Interviewer: How does a nanobody grip a site that mixes greasy side chains, charged groups and long stretches of loop? The target is ferrous iron transport protein A from Eggerthellaceae.

The target sequence is: MVAKDSSVGASMPQVPLAFLESGRRGVVVKVRGRDEQRRHLENLGFVAGAPVGVASHVAGDLIVEVKGTRVALSREAALKVVVAAG

The starting nanobody is: QVQLVESGGGMVQPGGSLRLSCAASGFTFSSSEMSWVRRAPGKGPEWVSYIDSSSTLILYADSVKGRFTISRDNAKNTLYLQMNSLKPEDTALYYCARHPKYRGGPAYWGQGTQVTVSS

Structure prediction before any mutation:
């Protein structure tokens, strides 16, 4: 078996936020989707240029630090936030 | 015991098409989230596309959206990437990758399949 066990999300140029492991940080590039949820995420601080960090994963959901505040995101929501991993 | 075997790469001209396949074994493919990841010469890995276990949520990197289509056949334990309108910048080694359950990003499995786009 040939396996590459590195966390790919942590080393890639742009990925969904949900791909970052706990303790990893990035910078928001954009929020995908349309309608109310996209606007809601942007109002929480997920806007282009914003630094974000993943504090933890809980059963697929994320606790994320943005604008100095911790925010709980479902995995589905976090998959719509595109970040540049740092 | 887990194996992911990519195939379908080759050399094509700009504007061409290729269909990549990934044969999966040693794990429950039908319950796994999957991605395609590529590595261009001299560069780090770049996530290309994601598909959940039921093909309900599908995501693409902006650089490939509208040109590439990810799909899966859970009965055949196979992941696919249809690549249309290929550009020289799509030249890379393409890997089929399995996501760990409920967390993190995809992990690479196997040696990848080479796609070369040049005029």
């Amino acid at each position: 078996m040939v396996a590459k066990d590195s966390s790919v999300g942590a080393s890639m140029p742009q990925v969904p936020l949900a791909f970052l492991e706990s303790g990893r940080r990035g910078v928001v590039v954009k929020v995908r989707g349309r309608d109310e949820q996209r606007r809601h995420l942007e109002n929480l601080g997920f806007v282009a240029g914003a630094p974000v960090g993943v504090a933890s994963h809980v059963a697929g959901d994320l606790i994320v630090e943005v604008k100095g505040t911790r925010v709980a995101l479902s995995r589905e929501a976090a998959l719509k936030v595109v970040v540049a991993a740092g | 015991q887990v194996q992911l075997v990519e195939s379908g790469g080759g050399m094509v001209q700009p504007g061409g098409s290729l269909r990549l396949s990934c044969a999966a074994s040693g794990f429950t493919f039908s319950s796994s989230e999957m991605s395609w990841v590529r590595r261009a010469p001299g560069k780090g890995p770049e996530w290309v596309s994601y598909i959940d276990s039921s093909s309900t949520l599908i995501l693409y990197a902006d650089s490939v959206k509208g040109r590439f289509t990810i799909s899966r056949d859970n009965a055949k334990n196979t992941l696919y990437l249809q690549m249309n309108s290929l550009k020289p910048e799509d030249t890379a080694l393409y890997y089929c990758a399995r996501h760990p359950k409920y967390r993190g990003g995809p992990a690479y499995w196997g040696q990848g399949t080479q796609v070369t786009v040049s005029s």

Designer: It has to cover nonpolar surface while giving polar groups partners to replace water. The structures and binding effects here are all predictions, and experiments might show otherwise. Numbering runs sequentially along each chain, with no antibody scheme.

At the start, binder Trp47, Tyr50, His99 and Pro106 surround target Phe19, whose backbone hydrogen-bonds to binder Gly105. Tyr50, Leu57 and Leu59 of the binder's CDR2 loop cover target Leu79. Binder Glu33 forms a salt bridge with target Arg75, as binder Asp62 does with target Lys30 and Arg32.

Interviewer: The first trial makes p.Arg103Glu and p.Gly104Phe in CDR3. What happens?

Designer: Predicted affinity decreases sharply. Both original residues graze target His57, and Gly104 also lies near target Ala18, Phe19 and Glu21. The variant has no reliable pose, so crowding by the new ring is only a possibility, and the charge reversal could also matter.

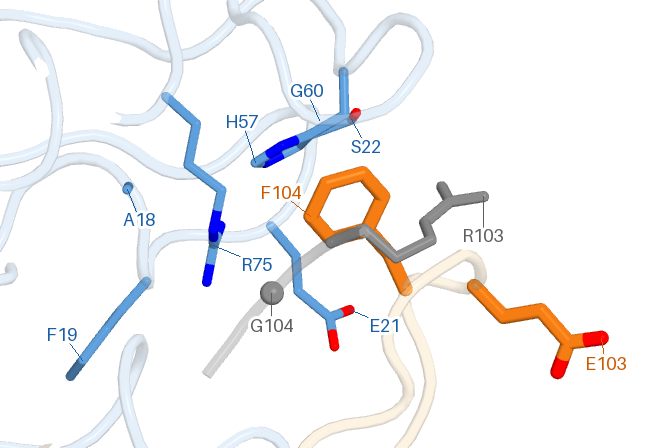
The mutations p.Gly104Phe and p.Arg103Glu are overlaid on the earlier pose, with old side chains gray, new ones orange, and target residues including Phe19, Glu21 and His57 blue. Here and below, any dashes link polar atoms that lie close in one sampled model; only those that persist from model to model count as bonds in the text.

Interviewer: What about p.Tyr102Gln with p.Gly104Tyr?

Designer: That is a predicted loss. Binder Tyr104 rests against target Glu21 and His57, but Gln102 gives up the old ring's contact with target Ala59. Binder Lys65 also comes near target Arg32, bringing two positive charges together. The new packing apparently fails to cover these costs.

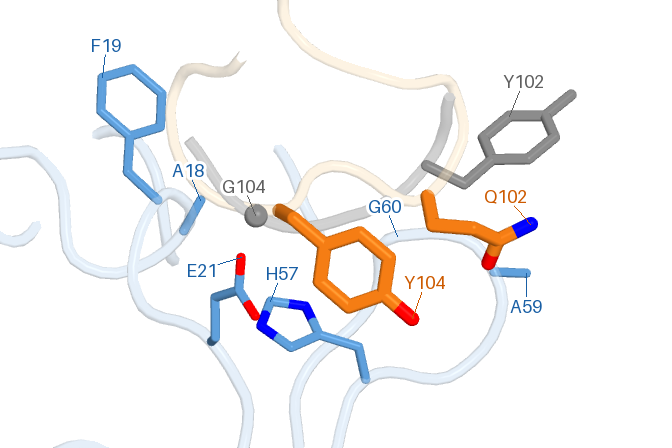
Here p.Gly104Tyr and p.Tyr102Gln appear with target Glu21, His57 and Ala59.

Interviewer: And p.Ser35Met in CDR1 with p.Tyr108Phe in CDR3?

Designer: The predicted loss is large. Binder Ser35 originally brushes target Phe19, while Tyr108 lies against target Lys4 and bonds to its backbone. Phenylalanine could keep a backbone bond, so methionine's bulk is a suspect, but the variant cannot be placed well enough to tell.

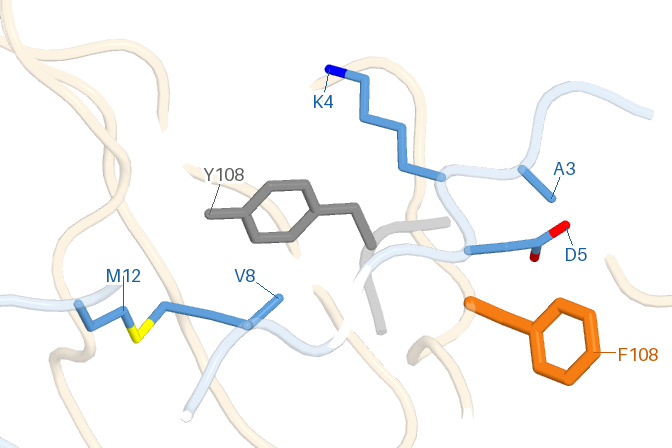
The view shows p.Tyr108Phe on the earlier pose, near target Ala3, Lys4 and Asp5.

Interviewer: How do p.Leu59Ile and p.Gly104Asp fare?

Designer: Predicted affinity decreases steeply, and no dependable complex emerges. Isoleucine moves the branch point of a side chain that covers target Leu79, while aspartate puts an acid near target Glu21. Either might be responsible.

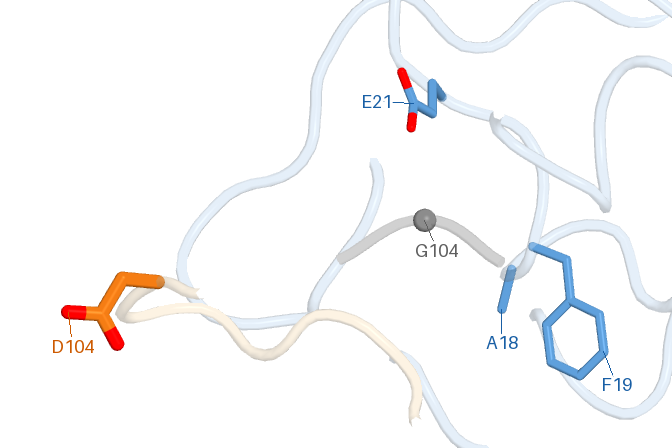
The earlier pose frames p.Gly104Asp beside target Ala18, Phe19 and Glu21.

Interviewer: What comes of p.Glu33Gln and p.Leu59Gln?

Designer: A large predicted loss, with the binding geometry unresolved. Neutral glutamine cannot reproduce the CDR1 salt bridge to target Arg75, and it is a polar substitute for leucine against target Leu79. Two contacts may be weakening at once.

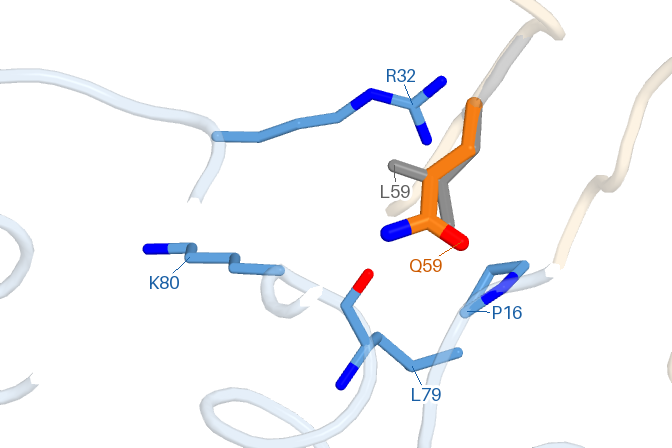
Target Pro16, Arg32 and Leu79 accompany p.Leu59Gln, overlaid on the earlier pose.

Interviewer: Suppose CDR3 takes p.Lys101Gly, p.Ala107Tyr and p.Tyr108Trp.

Designer: Predicted affinity decreases greatly. Binder Lys101 has no stable partner to lose, Ala107 skims target Lys4 and Ser6, and Tyr108 holds that same lysine. Glycine may loosen the loop, or the adjacent rings may crowd it, but there is no trustworthy pose to decide.

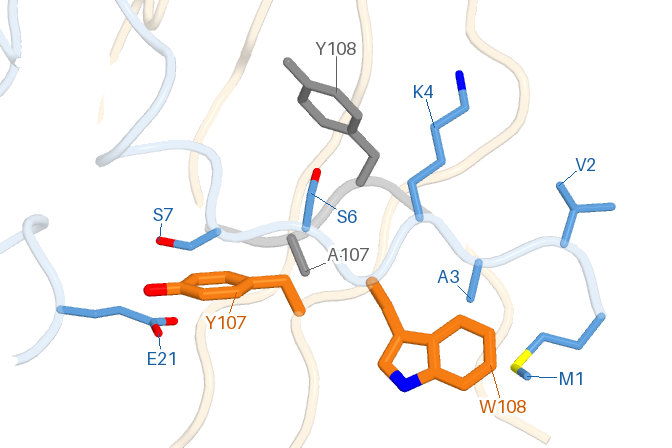
On the earlier pose, p.Ala107Tyr and p.Tyr108Trp are drawn with target Lys4, Ser6 and Ser7.

Interviewer: What do p.Tyr102Ser and p.Pro106Met do?

Designer: Predicted affinity is essentially unchanged. Binder Ser102 loses target Ala59 and only grazes His57, while Met106 trades proline's contact with target Phe19 for Val8 and Met12. These changes may offset each other. The starting nanobody remains the best design so far.

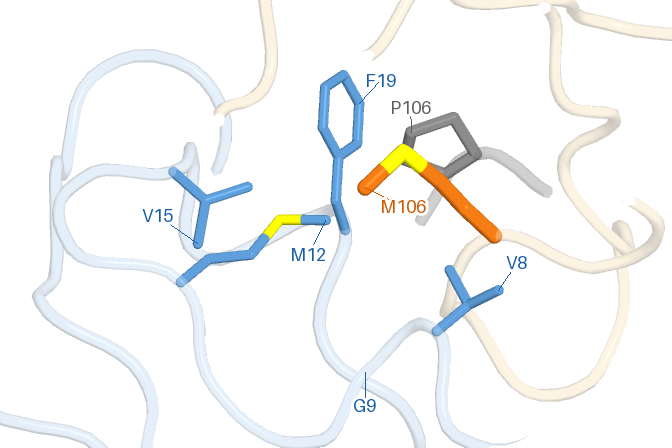
This view shows p.Pro106Met with target Val8, Met12 and Phe19.

Interviewer: And p.Pro106Phe with p.Tyr108Asn?

Designer: Predicted affinity increases, and both mutations carry forward. Binder position 106 shifts from target Phe19 to Met12, whose flexible, sulfur-containing side chain suits an aromatic partner. Asn108 contacts target Val2 in place of Lys4, and binder Gly104 gains a backbone hydrogen bond to target His57. Neither mutation can be credited alone.

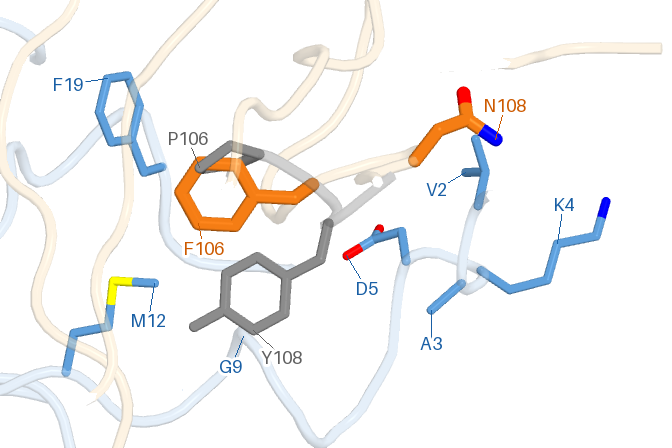
Target Val2, Lys4, Met12 and Phe19 are drawn around p.Pro106Phe and p.Tyr108Asn.

Interviewer: From that design, what about p.Tyr50Met, p.Leu57Glu and p.Phe106Asp?

Designer: They bring a predicted loss and a different pose. Binder Met50 and Glu57 now lie against target Arg32, and the glutamate forms salt bridges with it and target Lys30. The three positions give up their contacts with target Phe19, Leu79 and Met12, and the new ion pairs seem a poor exchange for that nonpolar burial.

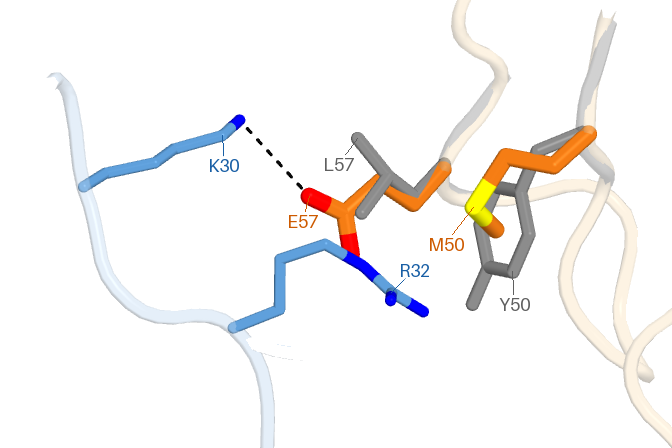
With the old binder overlaid on the new pose, p.Leu57Glu and p.Tyr50Met appear beside target Lys30 and Arg32.

Interviewer: How about p.Ser35Gly and p.Tyr102Lys?

Designer: Predicted affinity decreases sharply. Binder Gly35 loses a faint contact with target Phe19, and Lys102 leaves target Ala59, merely brushing His57. Binder Gly104 also loses its hydrogen bond, and Trp109 its contact with target Ala3, suggesting that the disturbance spreads along CDR3.

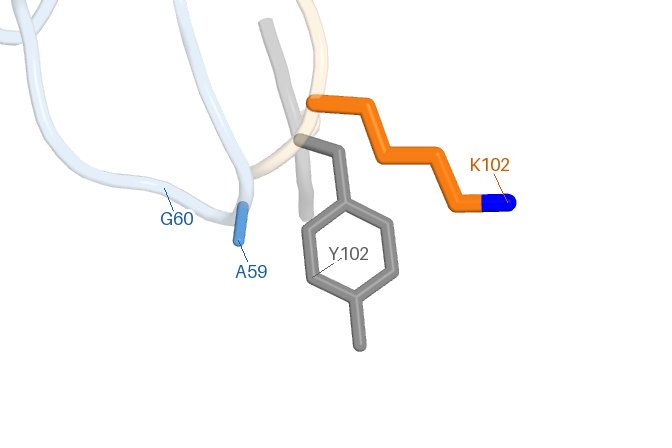
Here p.Tyr102Lys is shown with target Ala59 and Gly60.

Interviewer: What follows from p.Leu57Asp, p.Phe106Pro and p.Asn108Tyr?

Designer: A large predicted loss, without a credible pose. Two mutations undo the residues contacting target Met12 and Val2, making this the starting nanobody plus Asp57. Since the start has a defined interface, a short acid seems ill suited to replace leucine beside target Leu79.

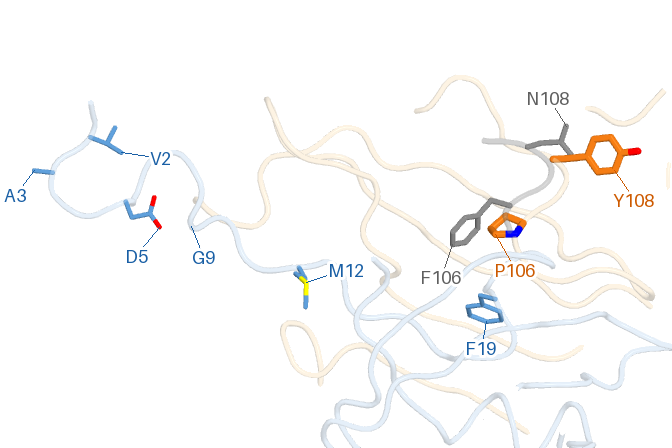
The close-up shows p.Phe106Pro and p.Asn108Tyr with target Val2, Met12 and Phe19.

Interviewer: And p.Ser31Lys, p.Tyr102Ser and p.Phe106Met?

Designer: Predicted affinity decreases. Binder position 31 makes no lasting contact either way. Met106 keeps target Met12 and adds backbone bonding to target Ser6, while binder Arg103 bonds to the backbone of target Ser22. However, Ser102 lets go of target Ala59, and the binder again loses the Gly104 bond and Trp109 packing, which may outweigh the additions.

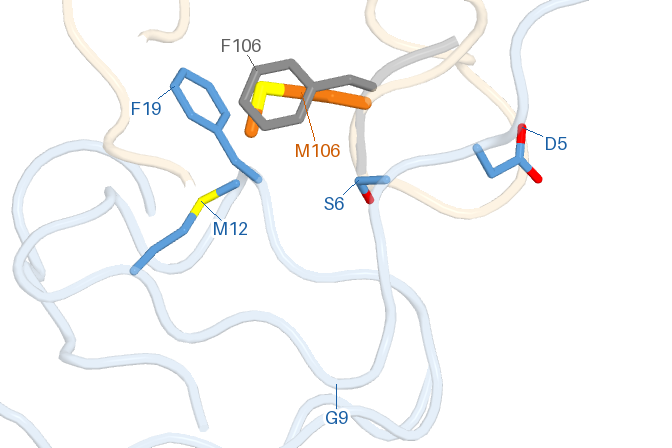
Target Ser6, Met12 and Phe19 are shown around p.Phe106Met.

Interviewer: What happens with p.Leu57Lys and p.Asn108Gln?

Designer: There is a large predicted loss. Lysine puts a charge where leucine covers target Leu79, and glutamine lengthens the amide that meets target Val2. The variant's placement is too uncertain to separate their effects.

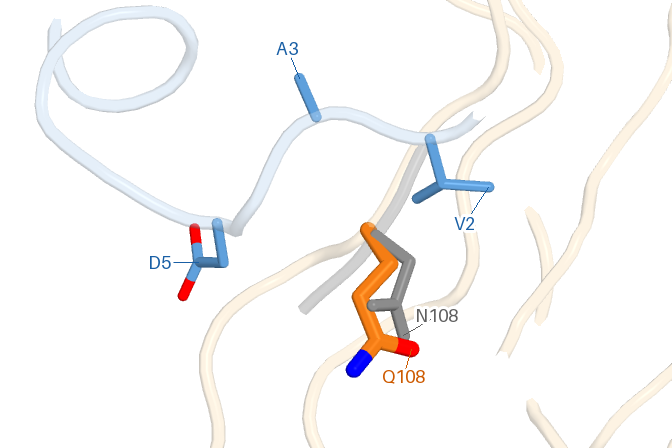
Overlaid on the earlier pose, p.Asn108Gln appears with target Val2, Ala3 and Asp5.

Interviewer: How do p.Ser32Tyr, p.Phe106Met and p.Asn108Trp fare?

Designer: They give a predicted gain, making this the best design so far. Binder Met106 retains target Met12 and adds packing and backbone hydrogen bonds with target Ser7. Trp108 leaves target Val2 to lie along Asp5, Ser6 and Ser7, pairing its backbone with those of target Lys4 and Asp5. Binder Ala107 also settles against target Ser6.

Pairing with the target's N-terminal stretch plausibly compensates as binder Leu57 loosens from target Leu79 and binder Asp62 loses target Arg32. Position 32 in CDR1 has no steady contact before or after, though an indirect role is possible. Met106 and Trp108 each occur in earlier losing variants, so context seems to matter.

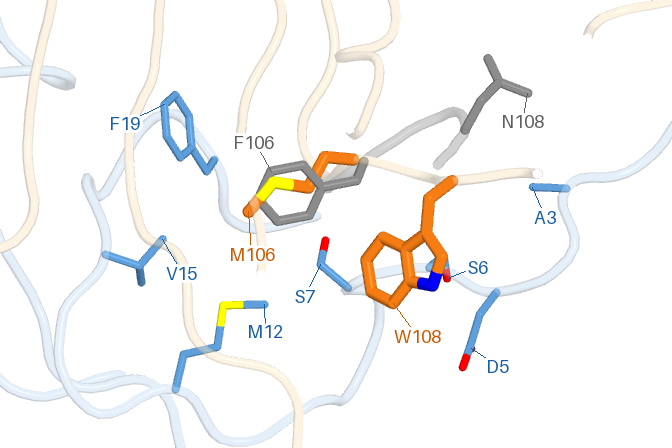
Here p.Phe106Met and p.Asn108Trp are drawn with target Asp5, Ser6, Ser7 and Met12.

Interviewer: On that background, what about p.Leu57Thr and p.Tyr102Arg?

Designer: Predicted affinity increases, and both are kept. Binder Thr57 only skims target Leu79, as the leucine does by now. Arg102 preserves the contact with target Ala59, perhaps because its flat guanidinium can stand in for a ring. Binder Asp62 regains its salt bridge to target Arg32, although binder Lys65 brings a like charge nearby. The contacts explain this result only partly.

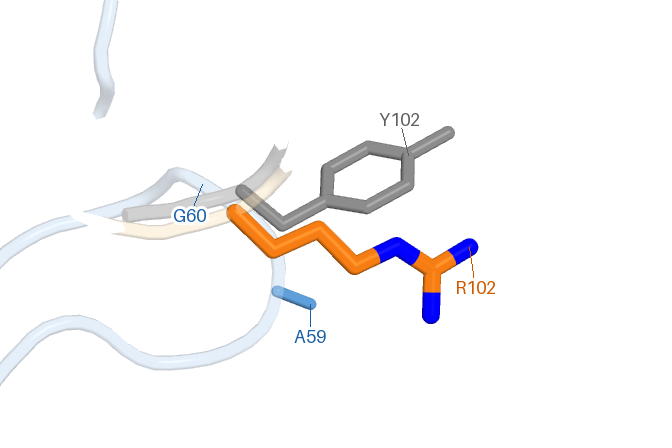
Target Ala59 and Gly60 appear beside p.Tyr102Arg.

Interviewer: What do p.Arg103Tyr and p.Gly104Glu do?

Designer: Predicted affinity decreases steeply. In the best design so far, both positions engage target His57, Arg103 through packing and Gly104 through its backbone. The variant has no reliable pose, but glutamate may crowd the site or restrict a bend that glycine allows.

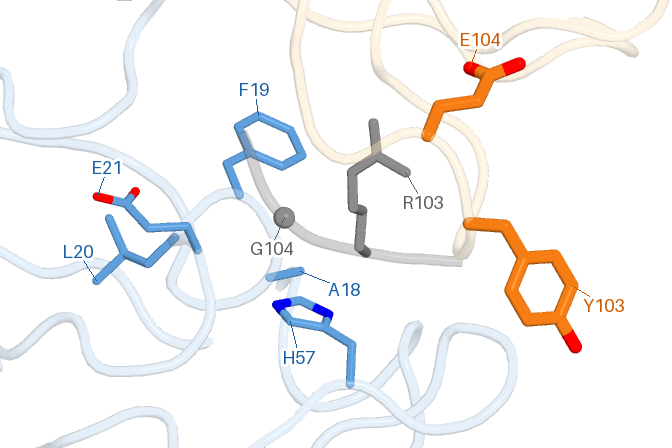
The earlier pose carries p.Gly104Glu and p.Arg103Tyr near target Phe19, Glu21 and His57.

Interviewer: And p.Pro100Asp with p.Trp108Tyr?

Designer: The predicted loss is large. Binder Tyr108 keeps none of tryptophan's hold on target Lys4 through Ser7, and binder Gly104 and Met106 lose their hydrogen bonds, despite a new one from Arg103 to target Ser22. Position 100 has no stable target contact in either form, but its proline may brace the loop.

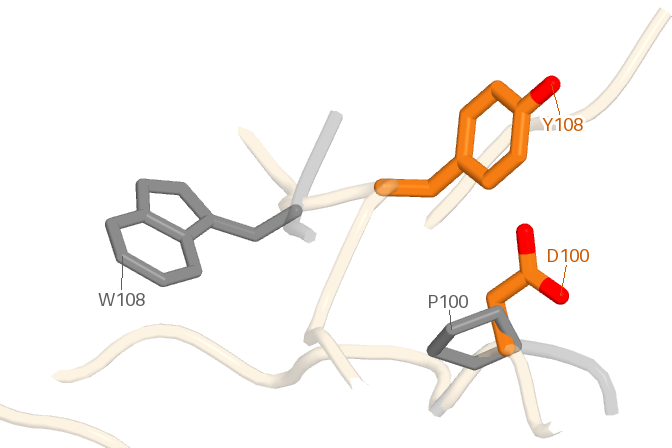
The old binder is overlaid on the new pose to show p.Trp108Tyr and p.Pro100Asp, with no target residue close enough to draw.

Interviewer: What comes of p.Arg103Gly and p.Gly105Phe?

Designer: Predicted affinity decreases greatly. Binder Gly103 hardly reaches target His57. Phe105 touches target Ser7, Met12, Phe19 and Glu21, but glycine's backbone bond to Phe19 is gone, and binder Met106 loses its hold on target Ser7. The ring may wedge the backbones apart even as it adds contact.

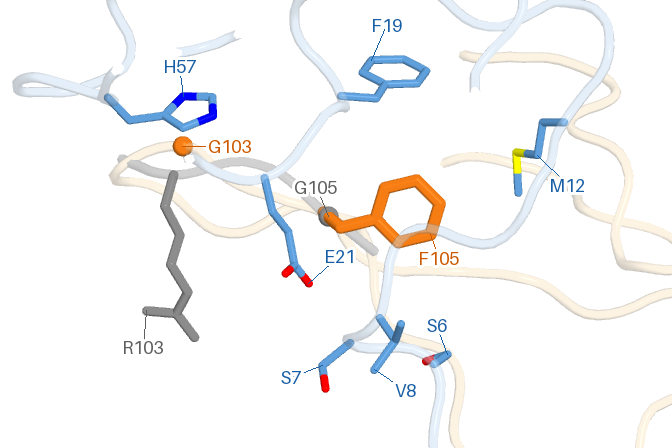
The view shows p.Gly105Phe and p.Arg103Gly with target Ser7, Met12, Phe19 and His57.

Interviewer: Which design is best overall?

Designer: The one carrying p.Ser32Tyr, p.Leu57Thr, p.Tyr102Arg, p.Pro106Met and p.Tyr108Trp relative to the start. Its predicted gain over that nanobody is large, and its interface is modelled with confidence.

Its sequence is: QVQLVESGGGMVQPGGSLRLSCAASGFTFSSYEMSWVRRAPGKGPEWVSYIDSSSTTILYADSVKGRFTISRDNAKNTLYLQMNSLKPEDTALYYCARHPKRRGGMAWWGQGTQVTVSS

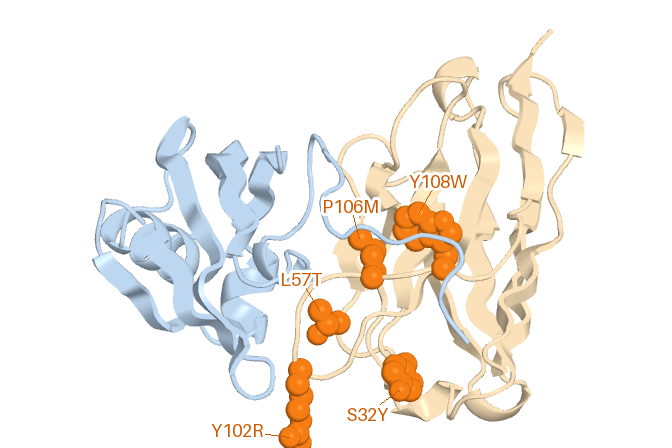
The whole final complex shows the target in pale blue and the binder in pale orange, with side chains that differ from the start as orange spheres.

Interviewer: What does this target want from a binder?

Designer: The predictions favor a nonpolar core with matched charges around it. Binder Trp47, Tyr50 and His99 set rings against target Phe19, Tyr50 and Leu59 cover target Leu79, and Pro45 meets target Met12. Acids at binder positions 33 and 62 answer target Arg75, Lys30 and Arg32.

In CDR3, they favor close backbone pairing supported by side-chain packing. Flexible Met106 and broad Trp108, followed by framework Trp109, hold the target's N-terminal stretch. Arginine or tyrosine at 102 reaches target Ala59, Arg103 meets target His57, and glycines at 104 and 105 appear to let the backbone approach.

They disfavor replacing those glycines, putting a charge at binder position 57, or trading nonpolar packing for polar groups. Every trial combines mutations, so these preferences are firmer for the combinations than for any single residue.